The target was 2,4-dihydroxyhept-2-ene-1,7-dioic acid aldolase from Alphaproteobacteria, possibly a single domain of it: MMLTAHVPTAQGSRYLQQLCKHWGHKFETECDAEKGVIAFPMGPIRLAAGADGLTVTIEPNEDADAERFKQVVAEHLDRFAFREAPLRFDWG

The starting design was a 71-residue minibinder: SSFADVIRFYLRFREEMREYFKTLSSREATRVWVEMAQRFIREKRLSEEELELLEKLFEGFFKELFLEGFQ

Predicted structure:
């Protein structure tokens, strides 16, 4: 099941790259200024940055806690975004 | 200098808050960090480069503090 959040921010590319760099030491990642994919243990994380925000898509594994997965991602992004945190995660 | 202010803030924070942060959940630690960082920024007018240093230092702090797999 895919879960998607839009995160309003002017700094989406920055936070995307920070998250990919942060976890790229542990997990397979692909990243540029506009897109990121992280092979996270709870399931894939996909990130896309646009002018009006950051789109975060997660796909929890069968045995993963989806609410914990959301919270882990949100916490990391909030730490990078301390200047404007808390970020607003509009999960669909 | 302002870089020195960032380094002093980090070192004081690490020395004073490390053991307290070990008692917090990751969510609580994130909230407290954000609040303290925002107060520091209000007191100091930091350049983008100084803010980047602050970000990098605290990324390292969280990695050290939370050894569970996703920090």
């Amino acid at each position: 099941m895919m879960l998607t959040a839009h995160v309003p921010t002017a700094q989406g590319s920055r936070y995307l790259q920070q998250l990919c760099k942060h976890w790229g030491h542990k997990f397979e990642t692909e990243c540029d200024a506009e897109k990121g994919v992280i092979a996270f243990p709870m399931g894939p994380i996909r990130l896309a940055a646009g002018a009006d925000g950051l789109t975060v898509t997660i796909e929890p594994n069968e045995d993963a806690d989806a609410e914990r997965f959301k919270q882990v991602v949100a916490e990391h992004l909030d730490r990078f975004a301390f200047r404007e945190a808390p970020l607003r995660f509009d999960w669909g | 200098s302002s870089f020195a202010d960032v380094i002093r803030f980090y070192l004081r924070f690490r020395e004073e808050m490390r053991e307290y942060f070990k008692t917090l959940s990751s969510r609580e630690a994130t909230r407290v960090w954000v609040e303290m960082a925002q107060r520091f920024i209000r007191e100091k007018r930091l350049s983008e480069e100084e803010l980047e240093l602050l970000e990098k230092l605290f990324e390292g702090f969280f990695k050290e503090l939370f050894l569970e797999g996703f920090q």

The site took in two stretches of the target, one from R14 to F27 and the other from Q71 to A85. Both began in helix and ended in loop, and they mixed charged side chains with aromatic ones. The binder faced them mainly with its second and third helices. Every structure here, and every gain, loss or tie, is a computational estimate rather than a measurement.

The first mutant changed Q to L at position 38, in helix 2, where the glutamine hydrogen-bonded to the backbone of the target's F82 and A85. With this mutation, the binder likely ranked far below the starting design, and no reliable bound arrangement emerged. Leucine cannot hydrogen-bond through its side chain, so it probably left that loop backbone without a partner.

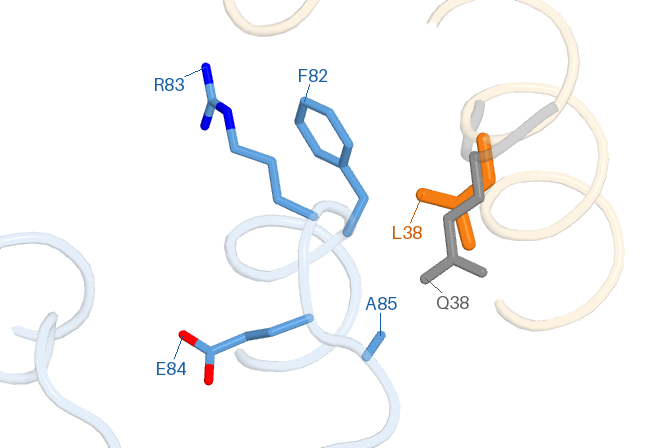
Q to L at binder position 38 beside target F82, R83, E84 and A85, with the old side chain gray, the new one orange and target residues blue. These views use one predicted model apiece and draw its polar contacts as dashes; a bond that most other predictions lack is treated as absent in the text.

Next came E to Q at position 68, a helix 3 residue with no lasting target contact. Against the target, this made for an essentially unchanged binder in the prediction. The glutamine also stayed clear of the target, so the lost charge apparently mattered little.

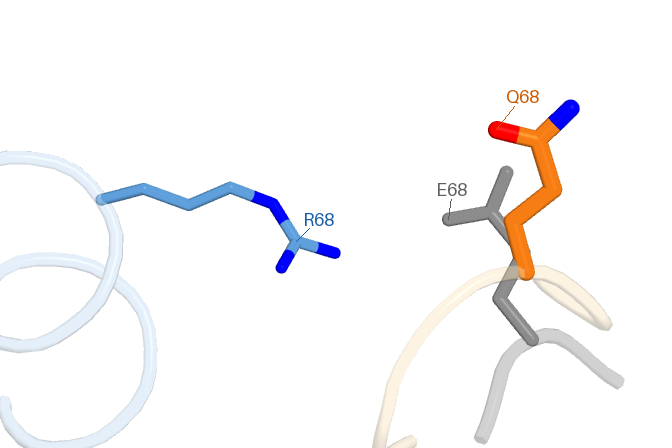
E to Q at binder position 68, shown with the target's R68.

The third mutant combined R to K at position 27 with F to D at position 62. The arginine, in helix 2, lay against the target's Q71 and made a backbone hydrogen bond to E75, while the phenylalanine, in helix 3, rested on the target's R79. The pair was predicted to be strongly affinity-reducing, and the complex could not be modelled with confidence. Replacing an interface ring with a small charged group was the more drastic change, but neither mutation was tested alone.

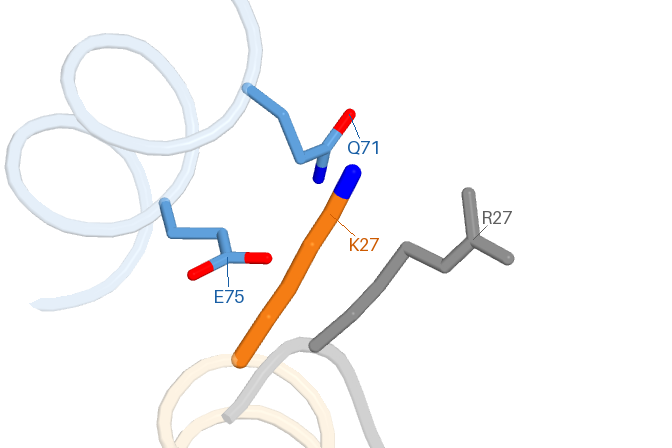
R to K at binder position 27 near target Q71 and E75, with the mutant laid onto the earlier design's pose.

Another mutant changed R to Q at position 27, again removing the side chain that lay against the target's Q71. Our model suggested little effect on recognition of the target. The glutamine hydrogen-bonded to Q71 and kept the backbone bond to E75, so a positive charge seemed unnecessary here.

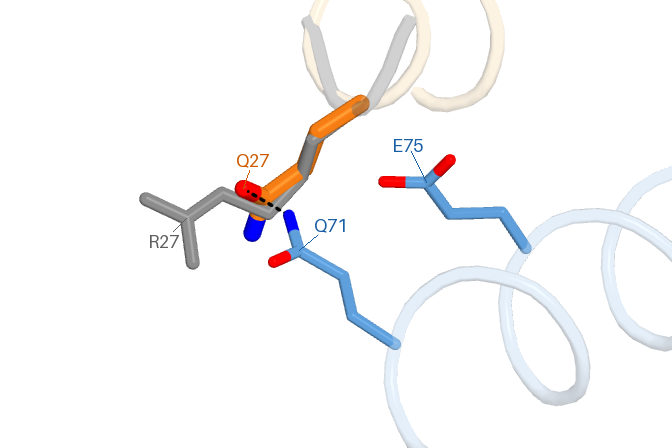
R to Q at binder position 27, with target Q71 and E75.

S to N at position 26 altered a helix 2 residue that hydrogen-bonded to the target's E75. This binder likely ranked far above the starting design, and it became the current lead. The asparagine hydrogen-bonded to the target's E75, H76 and R79 and lay against H76, while the binder's T30 gained contacts with the target's E75 backbone and D78. An amide reaches farther than a hydroxyl and offers more hydrogen-bonding groups, which may have suited this polar patch.

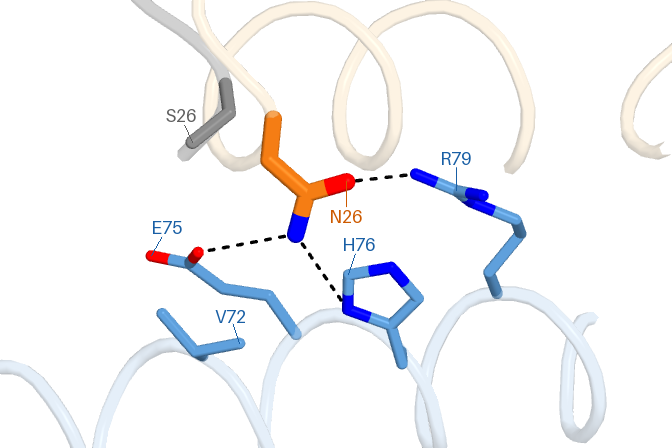
S to N at binder position 26, with target V72, E75, H76 and R79.

On that background, E to M at position 52 replaced a helix 3 glutamate that formed a salt bridge with the target's R14. The predicted result was a much worse binder. Methionine found no stable partner, and the binder's F66 lost its packing on the target's H22 and W23. The binder's E48 took up a salt bridge with R14, however, so the missing charge was at best a partial explanation.

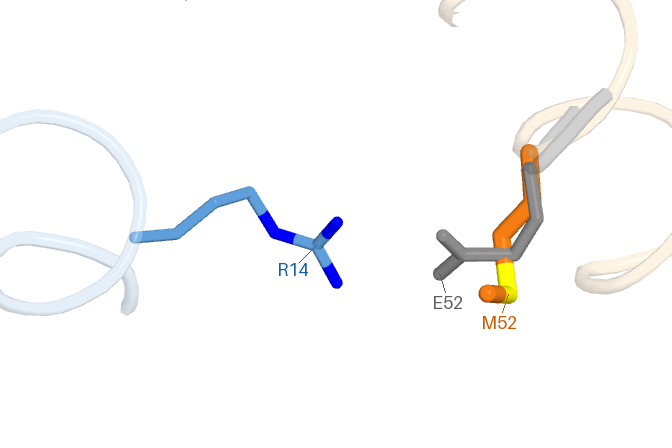
E to M at binder position 52, with target R14.

E to D at position 55 shortened another helix 3 acid, which paired with the target's R14, hydrogen-bonded to Q18 and touched F82. The mutation was computed to be affinity-enhancing and was carried into the current lead. Aspartate kept those contacts and added a salt bridge to the target's R83, and the binder's E59 settled against the target's Q18. The shorter side chain may simply have fitted this space better.

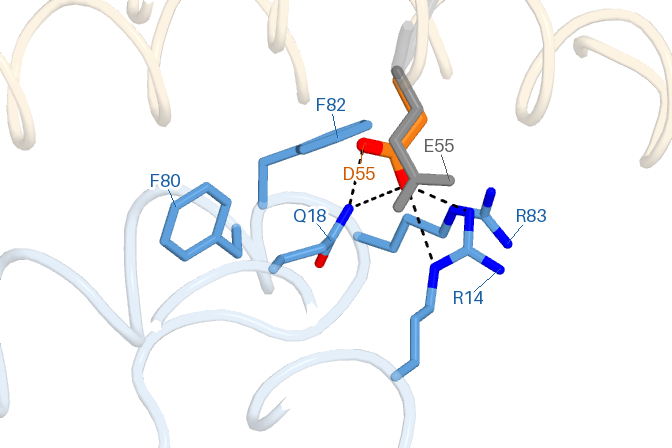
E to D at binder position 55, with target R14, Q18, F80, F82 and R83.

D to S at position 55 then removed the carboxylate that bridged the target's R14 and R83. Our model suggested that recognition stayed about the same, and the current lead kept aspartate. Serine hydrogen-bonded to the target's R14 and Q18 and still touched F82. Since it did as well without salt bridges, a short polar side chain probably mattered more than charge.

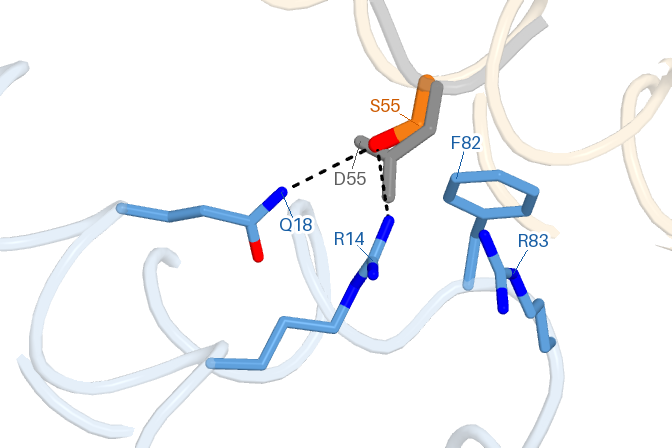
D to S at binder position 55, with target R14, Q18, F82 and R83.

F to Q at position 62 exchanged the ring resting on the target's R79 for an amide. The mutant likely ranked far below the current lead. Glutamine touched the target's F80 instead, and the binder's N26 lost its hydrogen bonds to the target's E75 and H76. A broad aromatic face can lie along an arginine, and a flexible polar chain was probably a poor substitute.

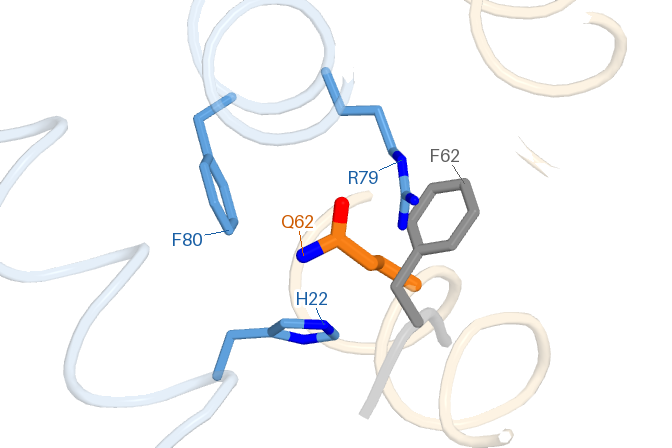
F to Q at binder position 62, with target H22, R79 and F80.

The next mutant paired E to R at position 19 with E to F at position 59. The former site, in helix 1, had no persistent target contact, whereas the helix 3 glutamate hydrogen-bonded to the target's Q18 and formed a salt bridge with K21. Together they made for a better predicted binder, and both entered the current lead. R19 stayed off the target, while F59 packed against the target's Q18, K21 and F80. The binder's F21 and T30 gained contacts with the target's R79, although N26 lost its hydrogen bonds to the target. Added aromatic packing was a plausible cause, but the two mutations were never separated.

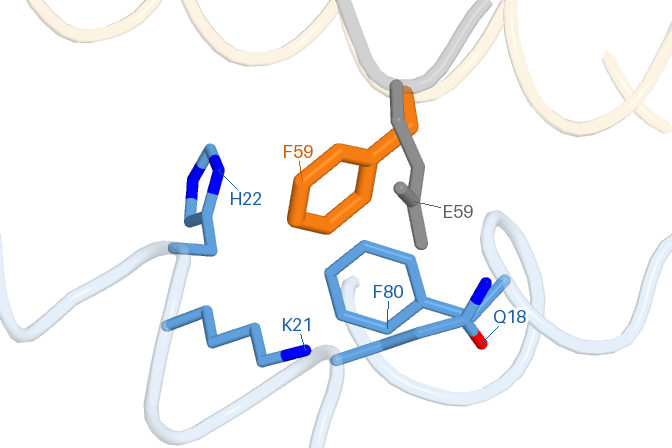
E to F at binder position 59, with target Q18, K21, H22 and F80.

F to Q at position 21 was tried with E to V at position 52. The helix 1 phenylalanine lay on the target's R79, and the glutamate still paired with R14. The combination was predicted to be affinity-neutral and was not kept. The new glutamine hydrogen-bonded to R79, while valine made no lasting contact. The salt bridge from position 52 was therefore dispensable in this setting, and the contacts did not explain why methionine had fared so differently.

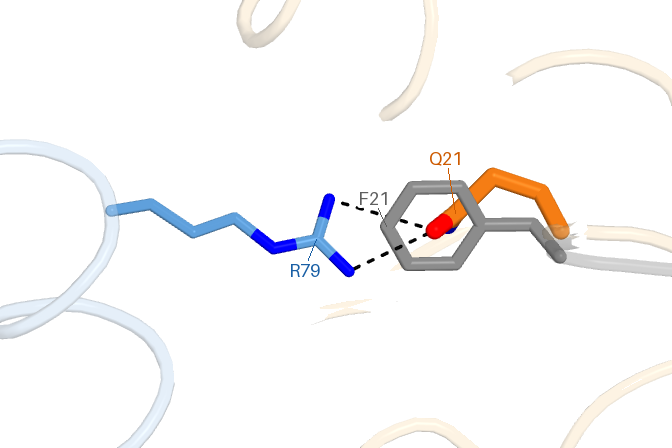
F to Q at binder position 21, with target R79.

Two helix 3 mutations followed, L to I at position 54 and F to M at position 62. The leucine touched the target's F82, and the phenylalanine by now sat among the target's H22, H76, R79 and F80. Our model suggested that the pair greatly hindered recognition. Isoleucine lost contact with F82, and methionine reached only R79 and F80. Either loss could have been responsible, but both suggested that shape mattered as well as hydrophobicity.

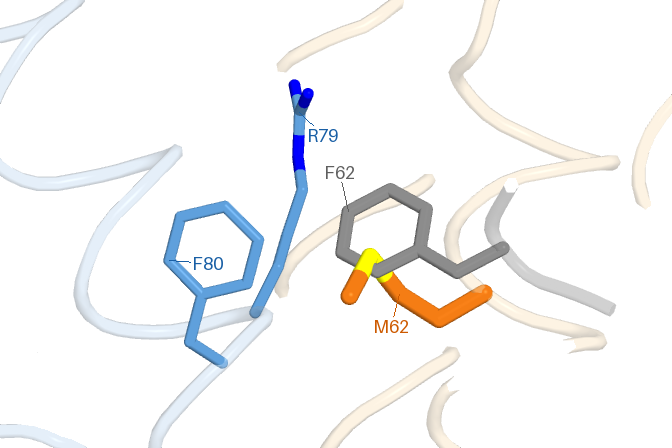
F to M at binder position 62 near target R79 and F80, with the old binder laid onto the new pose.

Q to S at position 71 changed the binder's terminal loop residue, which only grazed the target's H76 and R79. This mutant likely ranked alongside the current lead. Serine brushed the same residues just as lightly, so there was probably little to gain or lose.

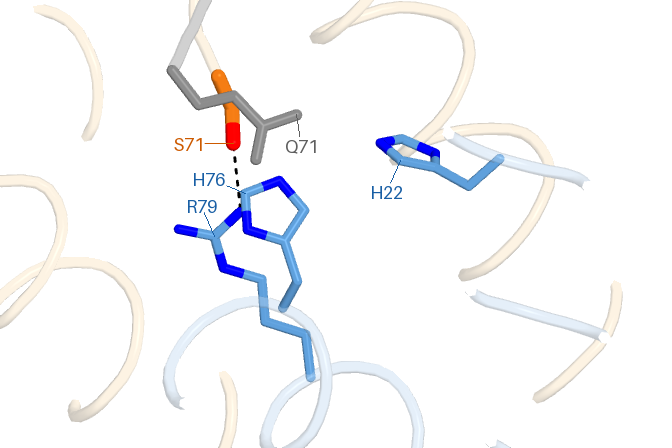
Q to S at binder position 71, with target H22, H76 and R79.

K to R at position 63 altered a helix 3 side chain lying against the target's H25. In the prediction, it made for a binder of about the same strength. Arginine kept the packing and added a hydrogen bond to H25, which may have been worth little in competition with water.

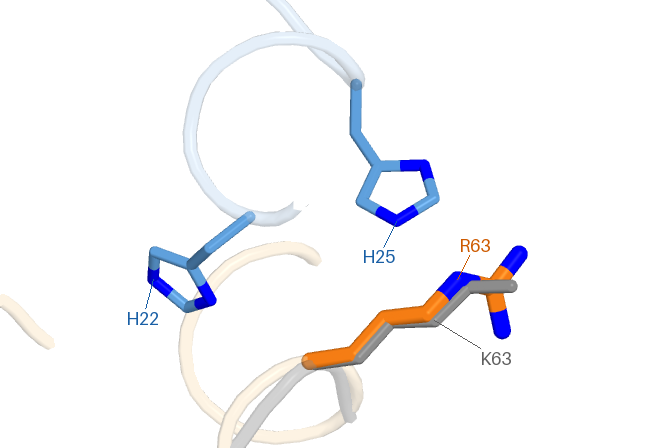
K to R at binder position 63, with target H22 and H25.

T to R at position 30 came with L to M at position 51. The threonine, in helix 2, touched the target's E75 and hydrogen-bonded to R79, and the leucine, in helix 3, rested on the target's R83. The computed effect was strongly affinity-reducing. Methionine touched the target's F82 and R83. The new arginine formed a salt bridge with E75 but brought its positive charge close to R79, which lost contacts with the binder's F21 and W33. Repulsion and crowding were plausible causes, though a contribution from methionine could not be excluded.

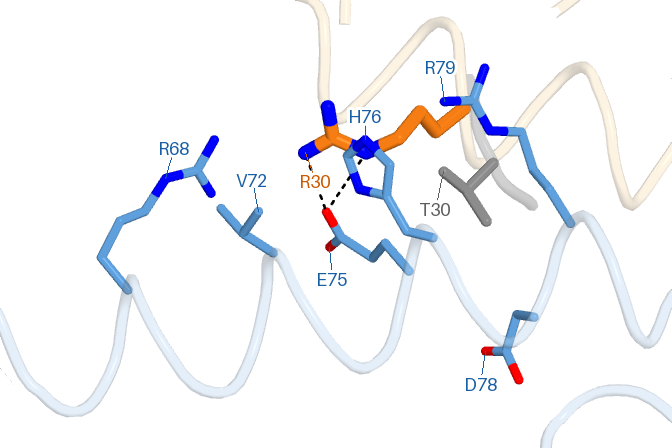
T to R at binder position 30, with target R68, V72, E75, H76, D78 and R79.

F to R at position 58 replaced a helix 3 ring that packed against the target's F82. Our model suggested that this severely hindered recognition. The arginine lay against the target's R79, F80 and F82, with its charge near that of R79. Although the binder's N26 regained hydrogen bonds to the target, they apparently could not offset the lost ring and the neighboring like charges.

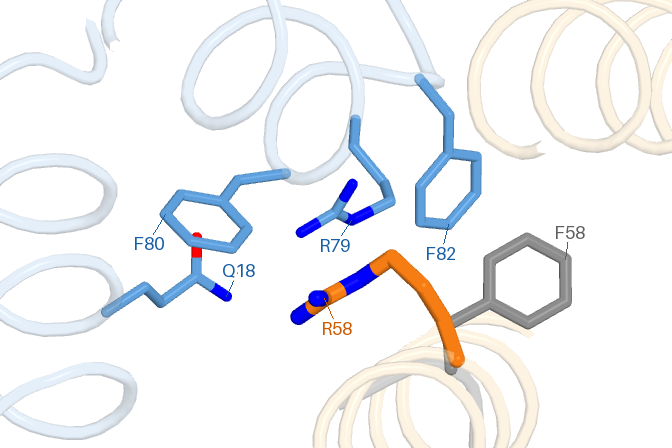
F to R at binder position 58, with target Q18, R79, F80 and F82.

The best design overall carried S to N at position 26, E to D at position 55, E to R at position 19 and E to F at position 59. It was predicted to bind far better than the starting design, with a confidently modelled interface.

Its sequence was: SSFADVIRFYLRFREEMRRYFKTLSNREATRVWVEMAQRFIREKRLSEEELELLDKLFFGFFKELFLEGFQ

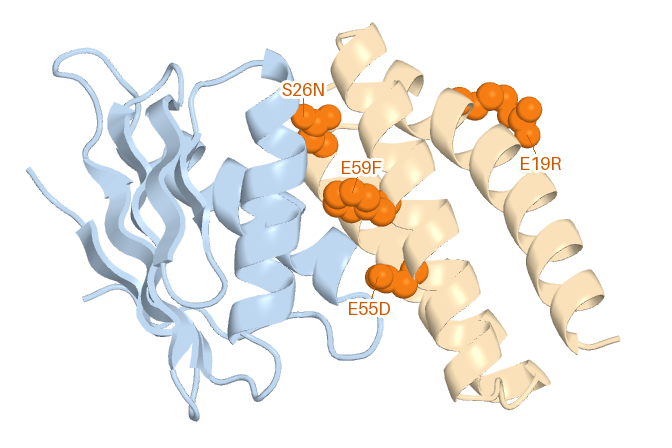
The final complex, with the target pale blue, the binder pale orange and the side chains that differ from the start as orange spheres.

For this target, the predictions favored aromatic and hydrophobic packing around its R79, F80 and F82. Phenylalanine at binder positions 58 and 62 had the clearest support, while F59 and L54 were supported only by paired mutations. The binder's W33, A37, I41 and F66 also lined the interface but were never varied.

Around that core, the predictions favored polar side chains of the right length. Glutamine at position 38 satisfied the target's loop backbone, and a short residue at position 55, aspartate or serine, suited the target's R14 and Q18. Asparagine was preferred to serine at position 26, although its hydrogen bonds did not persist in the final model. Positions 27, 63, 68 and 71 tolerated polar substitutions.

The changes to avoid, by these predictions, were losing the rings at positions 58 and 62, placing leucine at 38 or methionine at 52, and bringing positive charge close to the target's R79. An extra salt bridge or hydrogen bond was not in itself a dependable sign of better predicted binding.